Engineer: What surface does this minibinder cover on its target, a PqqD family protein from Micromonosporaceae?

The target sequence is MTGAAEPVYRVAPAGTAWRRAGDEIVVLDTTSSVYFGLDRSGALLWTRLVDGATSTELVAALTADTPVPAERAVADVRRFLDALLHHGLIQST

The starting binder is SPPPSPTIFIFRVDPETGEVEYVAVESSLNEEEAREDVSEERIGTIEEWVEEYIENGEYPESEENQ

This is the structural model for those sequences.
Amino acid sequence: MTGAAEPVYRVAPAGTAWRRAGDEIVVLDTTSSVYFGLDRSGALLWTRLVDGATSTELVAALTADTPVPAERAVADVRRFLDALLHHGLIQST
Amino acid sequence: SPPPSPTIFIFRVDPETGEVEYVAVESSLNEEEAREDVSEERIGTIEEWVEEYIENGEYPESEENQ
């Protein structure tokens, strides 16, 4: 089995804070005072990103919670990660 | 209906009034339905956080340790 390393995504940089709101999460970019609300599925993924996660791990977490076809889960995670990267809320290693 | 995709709601705070303004949503093809999914707990949490910042002049640490 080949062992190509997947990127690990993690909540970055020091200007990112978050709080739980019920089963949802609110994220704050302290450098811009923009607030991001994450719904239940987004909050589930965010909690994994706090500790660091690959996209494969995020897909597994999403499908375990919300049974959807694998193809859709992959697309959903990709879109979610792209949005967080665009807003500077996470980084990859 | 299909289960919801992970969704990000974006809010800006008016620097003069402290008013929380819903700005945008980033989601799957259900963007318009996602806009209607407003969570009172989400908004209330943002409002509390804004008040803490205004009162203390600094952002508190993340809640992960609470």
């Amino acid at each position: 089995m080949t062992g190509a390393a997947e990127p690990v995504y993690r909540v970055a940089p020091a200007g990112t804070a978050w709080r739980r709101a019920g089963d949802e999460i609110v994220v704050l970019d302290t450098t811009s005072s923009v607030y991001f609300g994450l719904d239940r599925s987004g909050a589930l993924l965010w909690t994994r990103l706090v500790d660091g996660a690959t996209s494969t791990e995020l897909v597994a977490a999403l499908t375990a919670d919300t049974p959807v076809p694998a193809e859709r889960a992959v697309a959903d995670v990709r879109r979610f990660l792209d949005a967080l990267l665009h807003h500077g809320l996470i980084q990859s290693t | 209906s299909p289960p919801p995709s992970p969704t990000i709601f974006i809010f800006r705070v008016d620097p003069e009034t402290g008013e929380v303004e819903y700005v945008a949503v980033e989601s799957s093809l259900n963007e318009e339905e996602a806009r209607e999914d407003v969570s009172e707990e989400r908004i209330g949490t943002i409002e509390e956080w804004v008040e803490e910042y205004i009162e203390n002049g600094e952002y508190p640490e993340s809640e992960e340790n609470q």

Analyst: It covers the edge and face of a small sheet, plus a hydrophobic patch beside the helices. The binder's first strand pairs with the target's from Tyr35 to Asp39, and its second helix lies across the target's Val26 and Tyr35. Every structure and outcome here comes from prediction, with no affinity measured. Each step alters the template, meaning the best binder so far.

Engineer: Binder Pro3 rests on target Thr66 and Val68, with a backbone hydrogen bond to Arg72, and binder Glu52 forms a salt bridge with target Arg19. Would P3I with E52D likely compromise the binder's hold?

Analyst: Unlikely; the predicted hold stays about the same, so the template stands. Ile3 keeps the target's Val68 and Arg72, and Asp52 still pairs with target Arg19, suggesting that a shorter acid suffices.

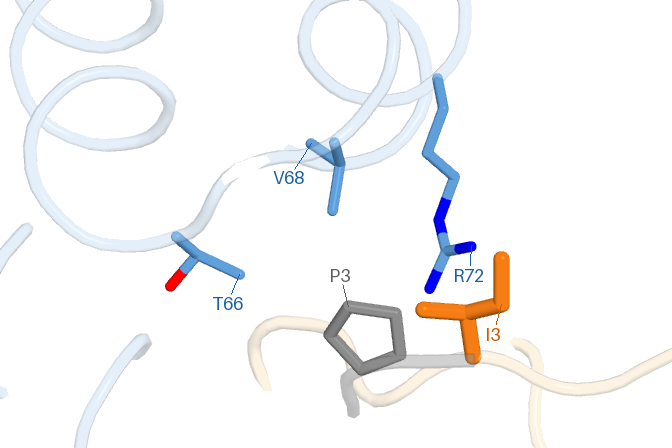
P3I is shown near target Thr66, Val68 and Arg72, with the old side chain gray, the new one orange and target residues blue. Each close-up shows one of several predicted models, with close polar atoms joined by dashes; the description keeps to bonds found in a majority of the models.

Engineer: Binder Trp49 spans target Ala17 to Arg19, Val26, Leu28 and Tyr35. Binder Tyr59 touches target Leu28 and Thr30 and hydrogen-bonds to Ser33. Is binding better after W49F and Y59F, or not?

Analyst: Not better; predicted binding is essentially unchanged. Phe49 reaches only target Arg19 and Val26, and Phe59 loses the hydrogen bond. Binder Tyr53 now meets target Leu28, which may compensate.

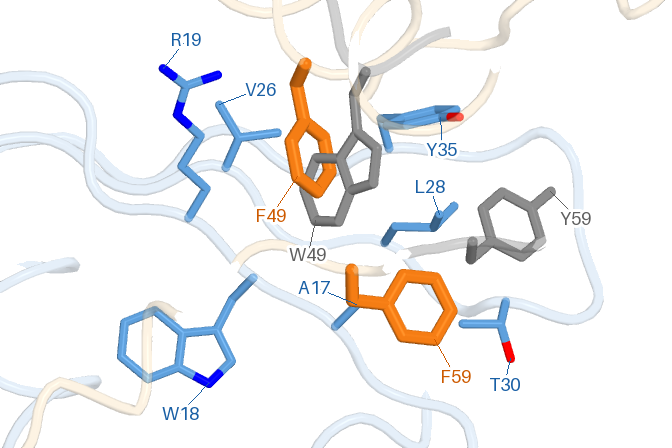
W49F and Y59F are shown with target Arg19, Val26, Leu28 and Tyr35.

Engineer: Binder Ser28 grazes target Arg79, and binder Ile46 sits on target Val26 and Tyr35. How would you characterise the impact of S28D with I46T on the bound state?

Analyst: It is predicted to be destabilised. Thr46 keeps target Tyr35 but loses Val26, and Asp28 forms no salt bridge. A smaller, polar residue probably suits this hydrophobic face poorly, though neither replacement is isolated.

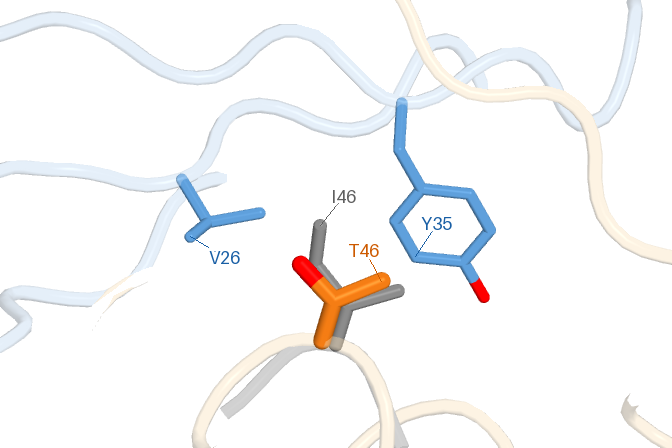
I46T is shown beside target Val26 and Tyr35.

Engineer: Binder Phe11 pairs backbones with target Tyr35 and leans on it, while binder Glu26 hydrogen-bonds to target His87. Would F11W with E26R likely compromise the hold?

Analyst: Yes, the modelled hold weakens. Trp11 adds contact with target Phe36 and Gly37, while Arg26 leaves target His87 for Ala83. Either the lost hydrogen bond or the bulkier ring could be responsible.

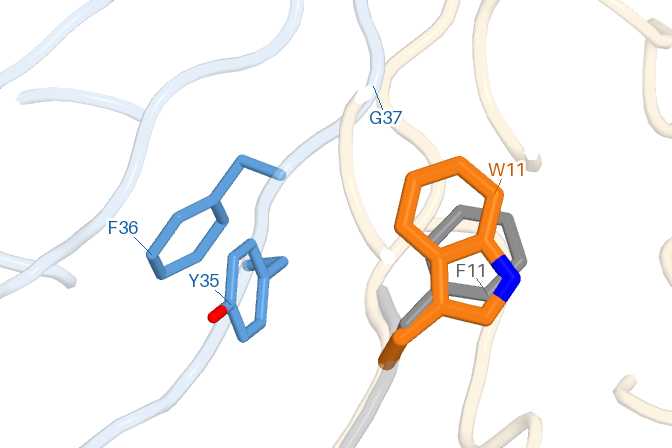
F11W is shown with target Tyr35, Phe36 and Gly37.

Engineer: Binder Ile8 nestles among target Phe36, Leu38, Phe80 and Leu84. Binder Arg42 forms a salt bridge with target Glu24 and touches Gly37. Is binding better after I8Y and R42S, or not?

Analyst: Not. It's predicted to be far worse. No reliable pose emerges, so there are no new contacts to read. Tyrosine may be too large and polar for that pocket, and serine too short to stand in for arginine.

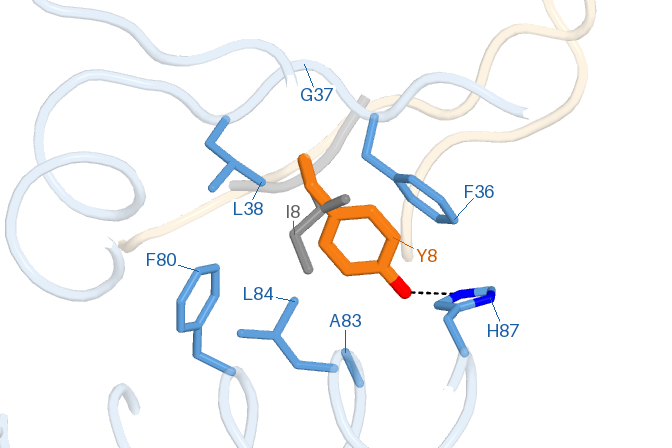
I8Y is shown with target Phe36, Leu38, Phe80 and Leu84.

Engineer: In the binder's second helix, Ile43 has no lasting target contact, while Trp49 spreads over the sheet. What do I43L and W49F do to the bound state?

Analyst: In the prediction it is practically unaltered. Leu43 stays off the target, and Phe49 touches target Arg19, Val26, Leu28 and Tyr35. Binder Tyr53 again reaches target Leu28, perhaps making up for the smaller ring.

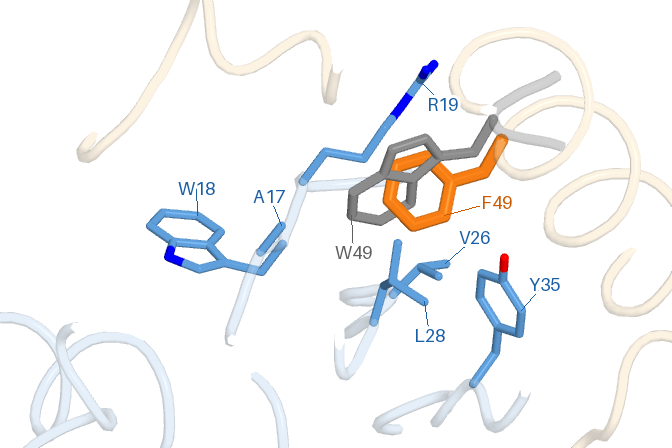
W49F is shown against target Arg19, Val26, Leu28 and Tyr35.

Engineer: Binder Ile8 occupies the hydrophobic pocket, and binder Glu41 skims target Ala21 and Gly22. Would I8M with E41Q likely compromise the hold?

Analyst: Unlikely; the computed hold is much the same. Met8 keeps target Phe36 and Leu38, trading Phe80 and Leu84 for Ala83 and His87, and Gln41 rests on target Ala21. A flexible, nonpolar chain seems acceptable in the pocket.

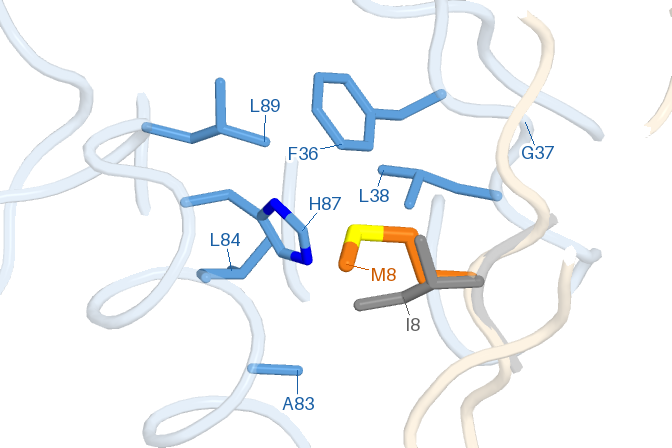
I8M is shown among target Phe36, Leu38, Ala83 and His87.

Engineer: Binder Ser62 lies against target Trp18 and hydrogen-bonds to its backbone, while binder Glu41 makes only glancing contact. Is binding better after E41K and S62V?

Analyst: Not better; it is expected to stay level. Val62 loses target Trp18 and just brushes Thr16, and Lys41 hardly reaches target Asp23 and Glu24. The serine's hydrogen bond looks dispensable.

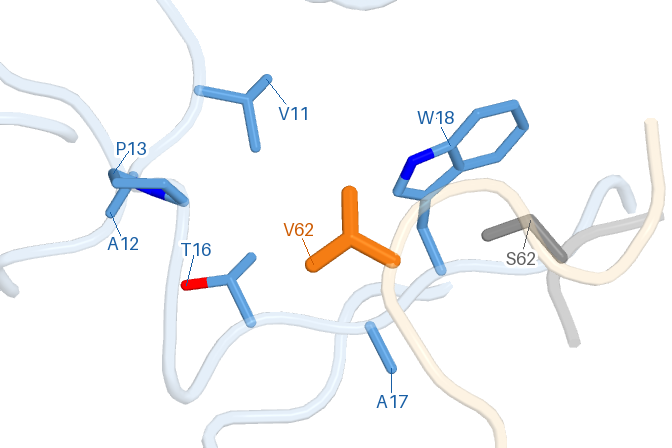
S62V is shown near target Thr16 and Trp18, with the old binder laid onto the new pose.

Engineer: Binder Ser5 hydrogen-bonds to target Arg72 and Asp76, and binder Ser27 grazes target Arg79. How would you characterise the impact of the loop replacements S5A and S27G?

Analyst: The modelled bound state is stabilised, and this becomes the template. Ala5 gives up both hydrogen bonds and sits against target Asp76, while Gly27 remains marginal. Those bonds may scarcely repay the cost of shedding water, or glycine may ease its loop; the contacts don't settle it.

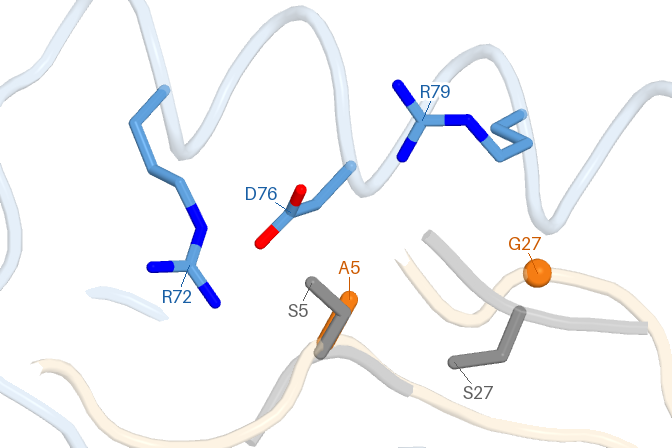
S5A and S27G are shown with target Arg72, Asp76 and Arg79.

Engineer: Binder Pro4 skims target Ser41 and Arg72. Binder Glu63 pairs backbones with target Trp18 and touches Arg19. Would P4L with E63D likely compromise the hold?

Analyst: Unlikely; the predicted hold hardly moves. Leu4 stays peripheral, and Asp63 keeps both contacts while bonding to the backbone of target Arg20. Backbone pairing presumably works with either acid.

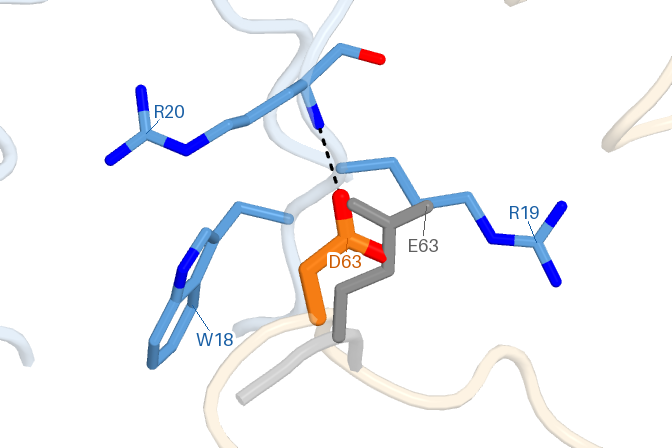
E63D is shown beside target Trp18, Arg19 and Arg20.

Engineer: Binder Phe11 pairs with target Tyr35, and binder Ser62 bonds to target Trp18. Is binding better after F11L and S62H, or not?

Analyst: Not. Predicted binding is much worse. Leu11 keeps the pairing and touches target Tyr35 and Phe36, while His62 meets target Trp18 without the hydrogen bond. Losing that bond is tolerated with valine, so suspicion falls on Leu11, though the contacts don't explain so large a drop.

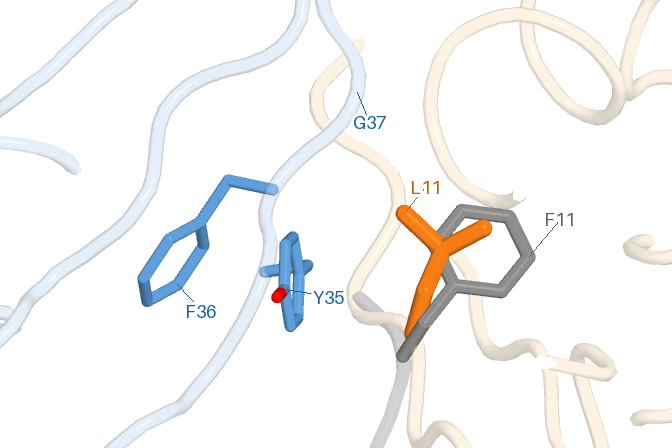
F11L is shown with target Tyr35, Phe36 and Gly37.

Engineer: Binder Leu29 brushes target Arg72 and Arg79. In this template, binder Glu41 touches target Ala21 and bonds to the Gly22 backbone. How do L29P and E41R affect the bound state?

Analyst: It is destabilised in the prediction. Pro29 has no stable contact, and Arg41 only grazes target Glu24. Since glutamine and lysine are tolerated at position 41 in earlier steps, proline may be straining the loop.

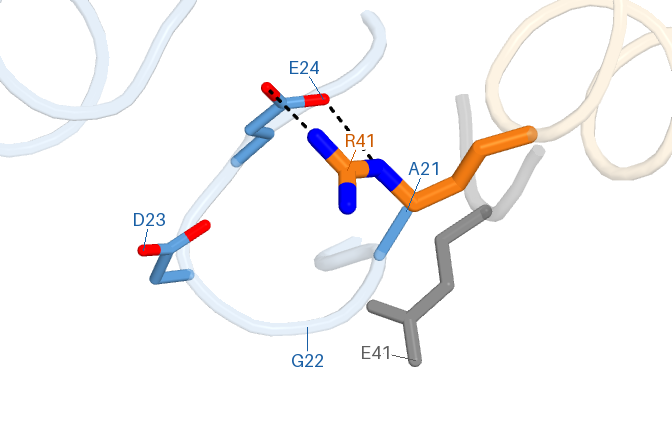
E41R is shown near target Ala21, Gly22 and Glu24.

Engineer: Binder Arg42 has its salt bridge to target Glu24 and its contact with Gly37, whereas binder Glu61 has no regular partner. Would R42I with E61A likely compromise the hold?

Analyst: Unlikely; the hold is predicted to tighten, and both enter the template. Ile42 lies against target Glu24, Val26 and Gly37, and binder Ser39 now hydrogen-bonds to that glutamate, although binder Glu41 brings a like charge near it. Ala61 stays clear. Hydrophobic packing plausibly outweighs the salt bridge, but the replacements aren't separated.

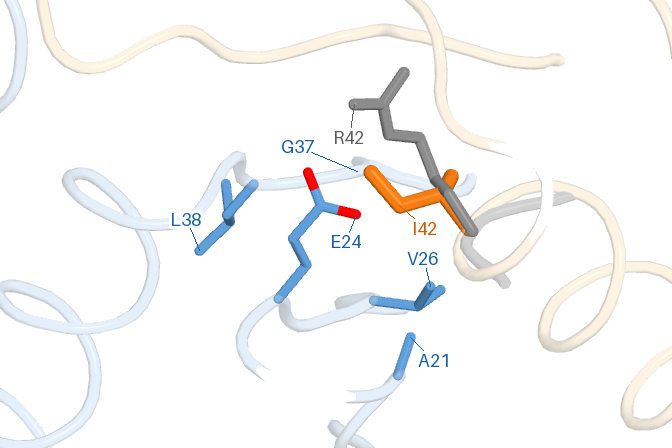
R42I is shown with target Glu24, Val26 and Gly37.

Engineer: Binder Trp49 still covers the sheet face, and binder Tyr59 meets target Leu28, Thr30 and Ser33. Is binding better after W49M and Y59V?

Analyst: Not better; computed binding is about equal. Met49 keeps target Arg19, Val26 and Tyr35. Val59 loses contact, but binder Pro60 reaches target Leu28. Neither aromatic ring appears essential.

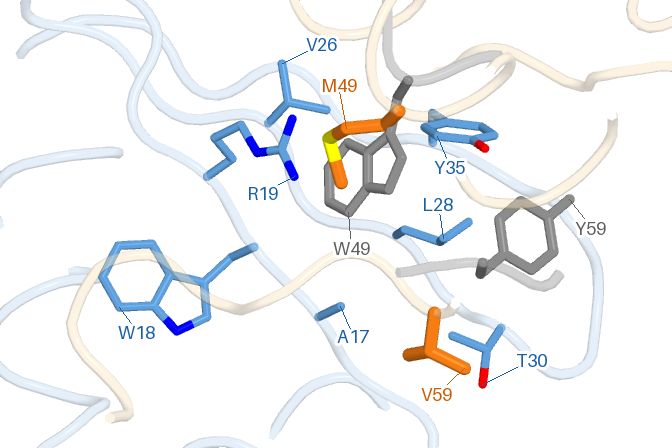
W49M and Y59V are shown with target Arg19, Val26, Leu28 and Tyr35.

Engineer: Binder Glu26 bonds to target His87, and binder Glu63 lies along target Trp18 and Arg19. How would you characterise the impact of E26K with E63R?

Analyst: The predicted bound state is largely unaltered. Lys26 only skims target Ala83 and His87, and Arg63 scarcely reaches target Trp18, so both acids seem expendable. That hints that tryptophan is the costlier half of F11W with E26R.

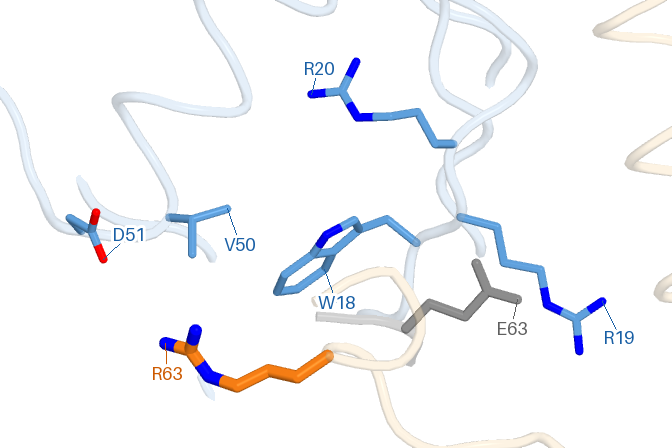
E63R is shown near target Trp18, Arg19 and Arg20.

Engineer: Neither binder Ser28, in a loop, nor binder Ile43 consistently touches the target now. Would S28T with I43L likely compromise the hold?

Analyst: Unlikely; the modelled hold tightens, and the template takes both. Neither new residue makes steady contact, but binder Leu29 settles on target Arg79 and binder Ala5 on target Asp76. The effect is probably indirect, perhaps through the shape of the loop.

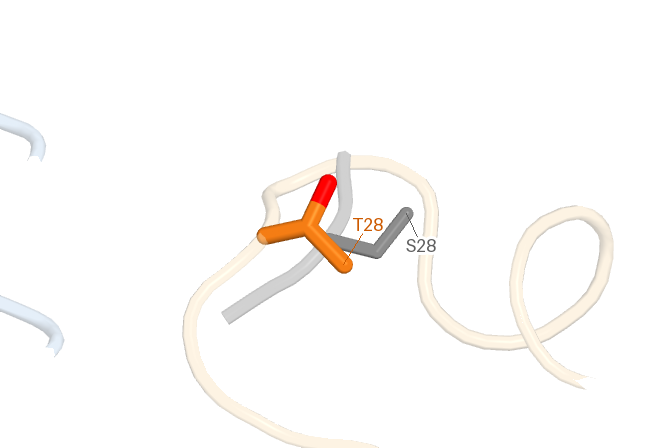
S28T is shown with no target residue close enough to draw.

Engineer: Binder Val50 rests on target Tyr35, and binder Glu64 grazes target Trp18. Is binding better after V50H and E64K, or not?

Analyst: Not. It's expected to be worse. His50 hardly meets target Tyr35, Lys64 stays marginal, and binder Val13 loses a backbone bond to target Ser33. Polar histidine probably disturbs the packing around that tyrosine, though the charge reversal may contribute.

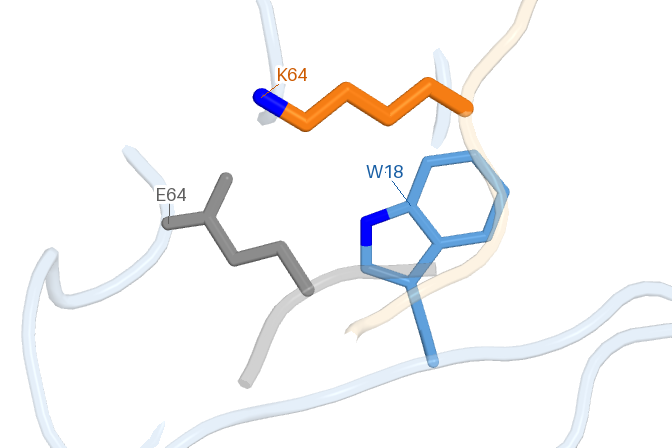
E64K is shown beside target Trp18, with the old binder laid onto the new pose.

Engineer: Binder Ile42 contacts target Glu24, Val26 and Gly37, and binder Trp49 covers the sheet further along. What do I42T and W49L do to the bound state?

Analyst: It is predicted to be strongly destabilised. Thr42 hydrogen-bonds to target Glu24 but loses the packing, including the target Gly37 contact that both arginine and isoleucine make. Leu49 keeps the same partners as the tolerated methionine, so I42T is the likelier cause, although shrinking both residues may compound the loss.

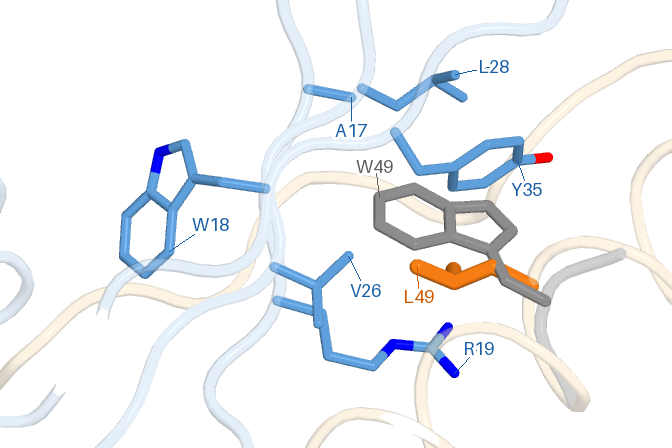
W49L is shown against target Arg19, Val26 and Tyr35.

Engineer: Binder Ala5 sits against target Asp76, and binder Glu63 now only brushes target Trp18. Would A5V with E63G likely compromise the hold?

Analyst: Yes, the predicted hold loosens. Val5 merely skims target Asp76 and its surroundings, and binder Leu29 leaves target Arg79, even as Gly63 gains backbone bonds to target Thr16 and Trp18. Branched valine may fit less closely than alanine, or glycine may make the tail too mobile.

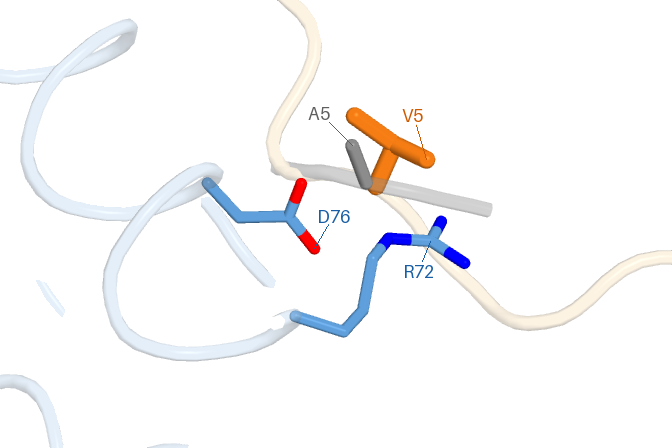
A5V is shown with target Arg72 and Asp76.

Engineer: Which design comes out best overall?

Analyst: The template carrying S5A, S27G, S28T, R42I, I43L and E61A. It is predicted to bind far better than the start, with a confidently modelled interface.

Its sequence is SPPPAPTIFIFRVDPETGEVEYVAVEGTLNEEEAREDVSEEILGTIEEWVEEYIENGEYPASEENQ

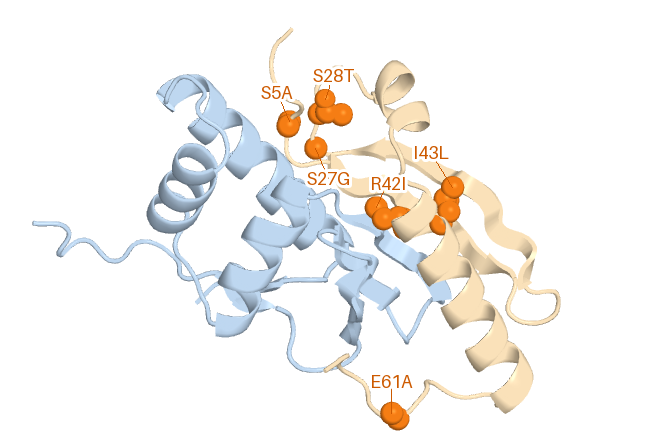
The whole final complex is shown with the target pale blue, the binder pale orange and side chains that differ from the start as orange spheres.

Engineer: So what does this target want from a binder?

Analyst: The predictions favor a strand paired along target Ser33 to Asp39, with binder Pro6 against the target's helices, nonpolar isoleucine or methionine at binder position 8, and phenylalanine at 11. They also favor a hydrophobic helix face over target Val26 and Tyr35, built from binder Ile42, Ile46 and Val50, with tryptophan, phenylalanine or methionine at 49. The favored binder loops have small residues at 5 and 27, while polar contacts from binder positions 26, 59, 62 and 63 seem optional.

Because replacements come in pairs, the cautions are inferences. In the binder, the predictions argue against tyrosine at 8, leucine or tryptophan at 11, valine at 5, proline at 29, small polar residues at 42 or 46, and histidine at 50.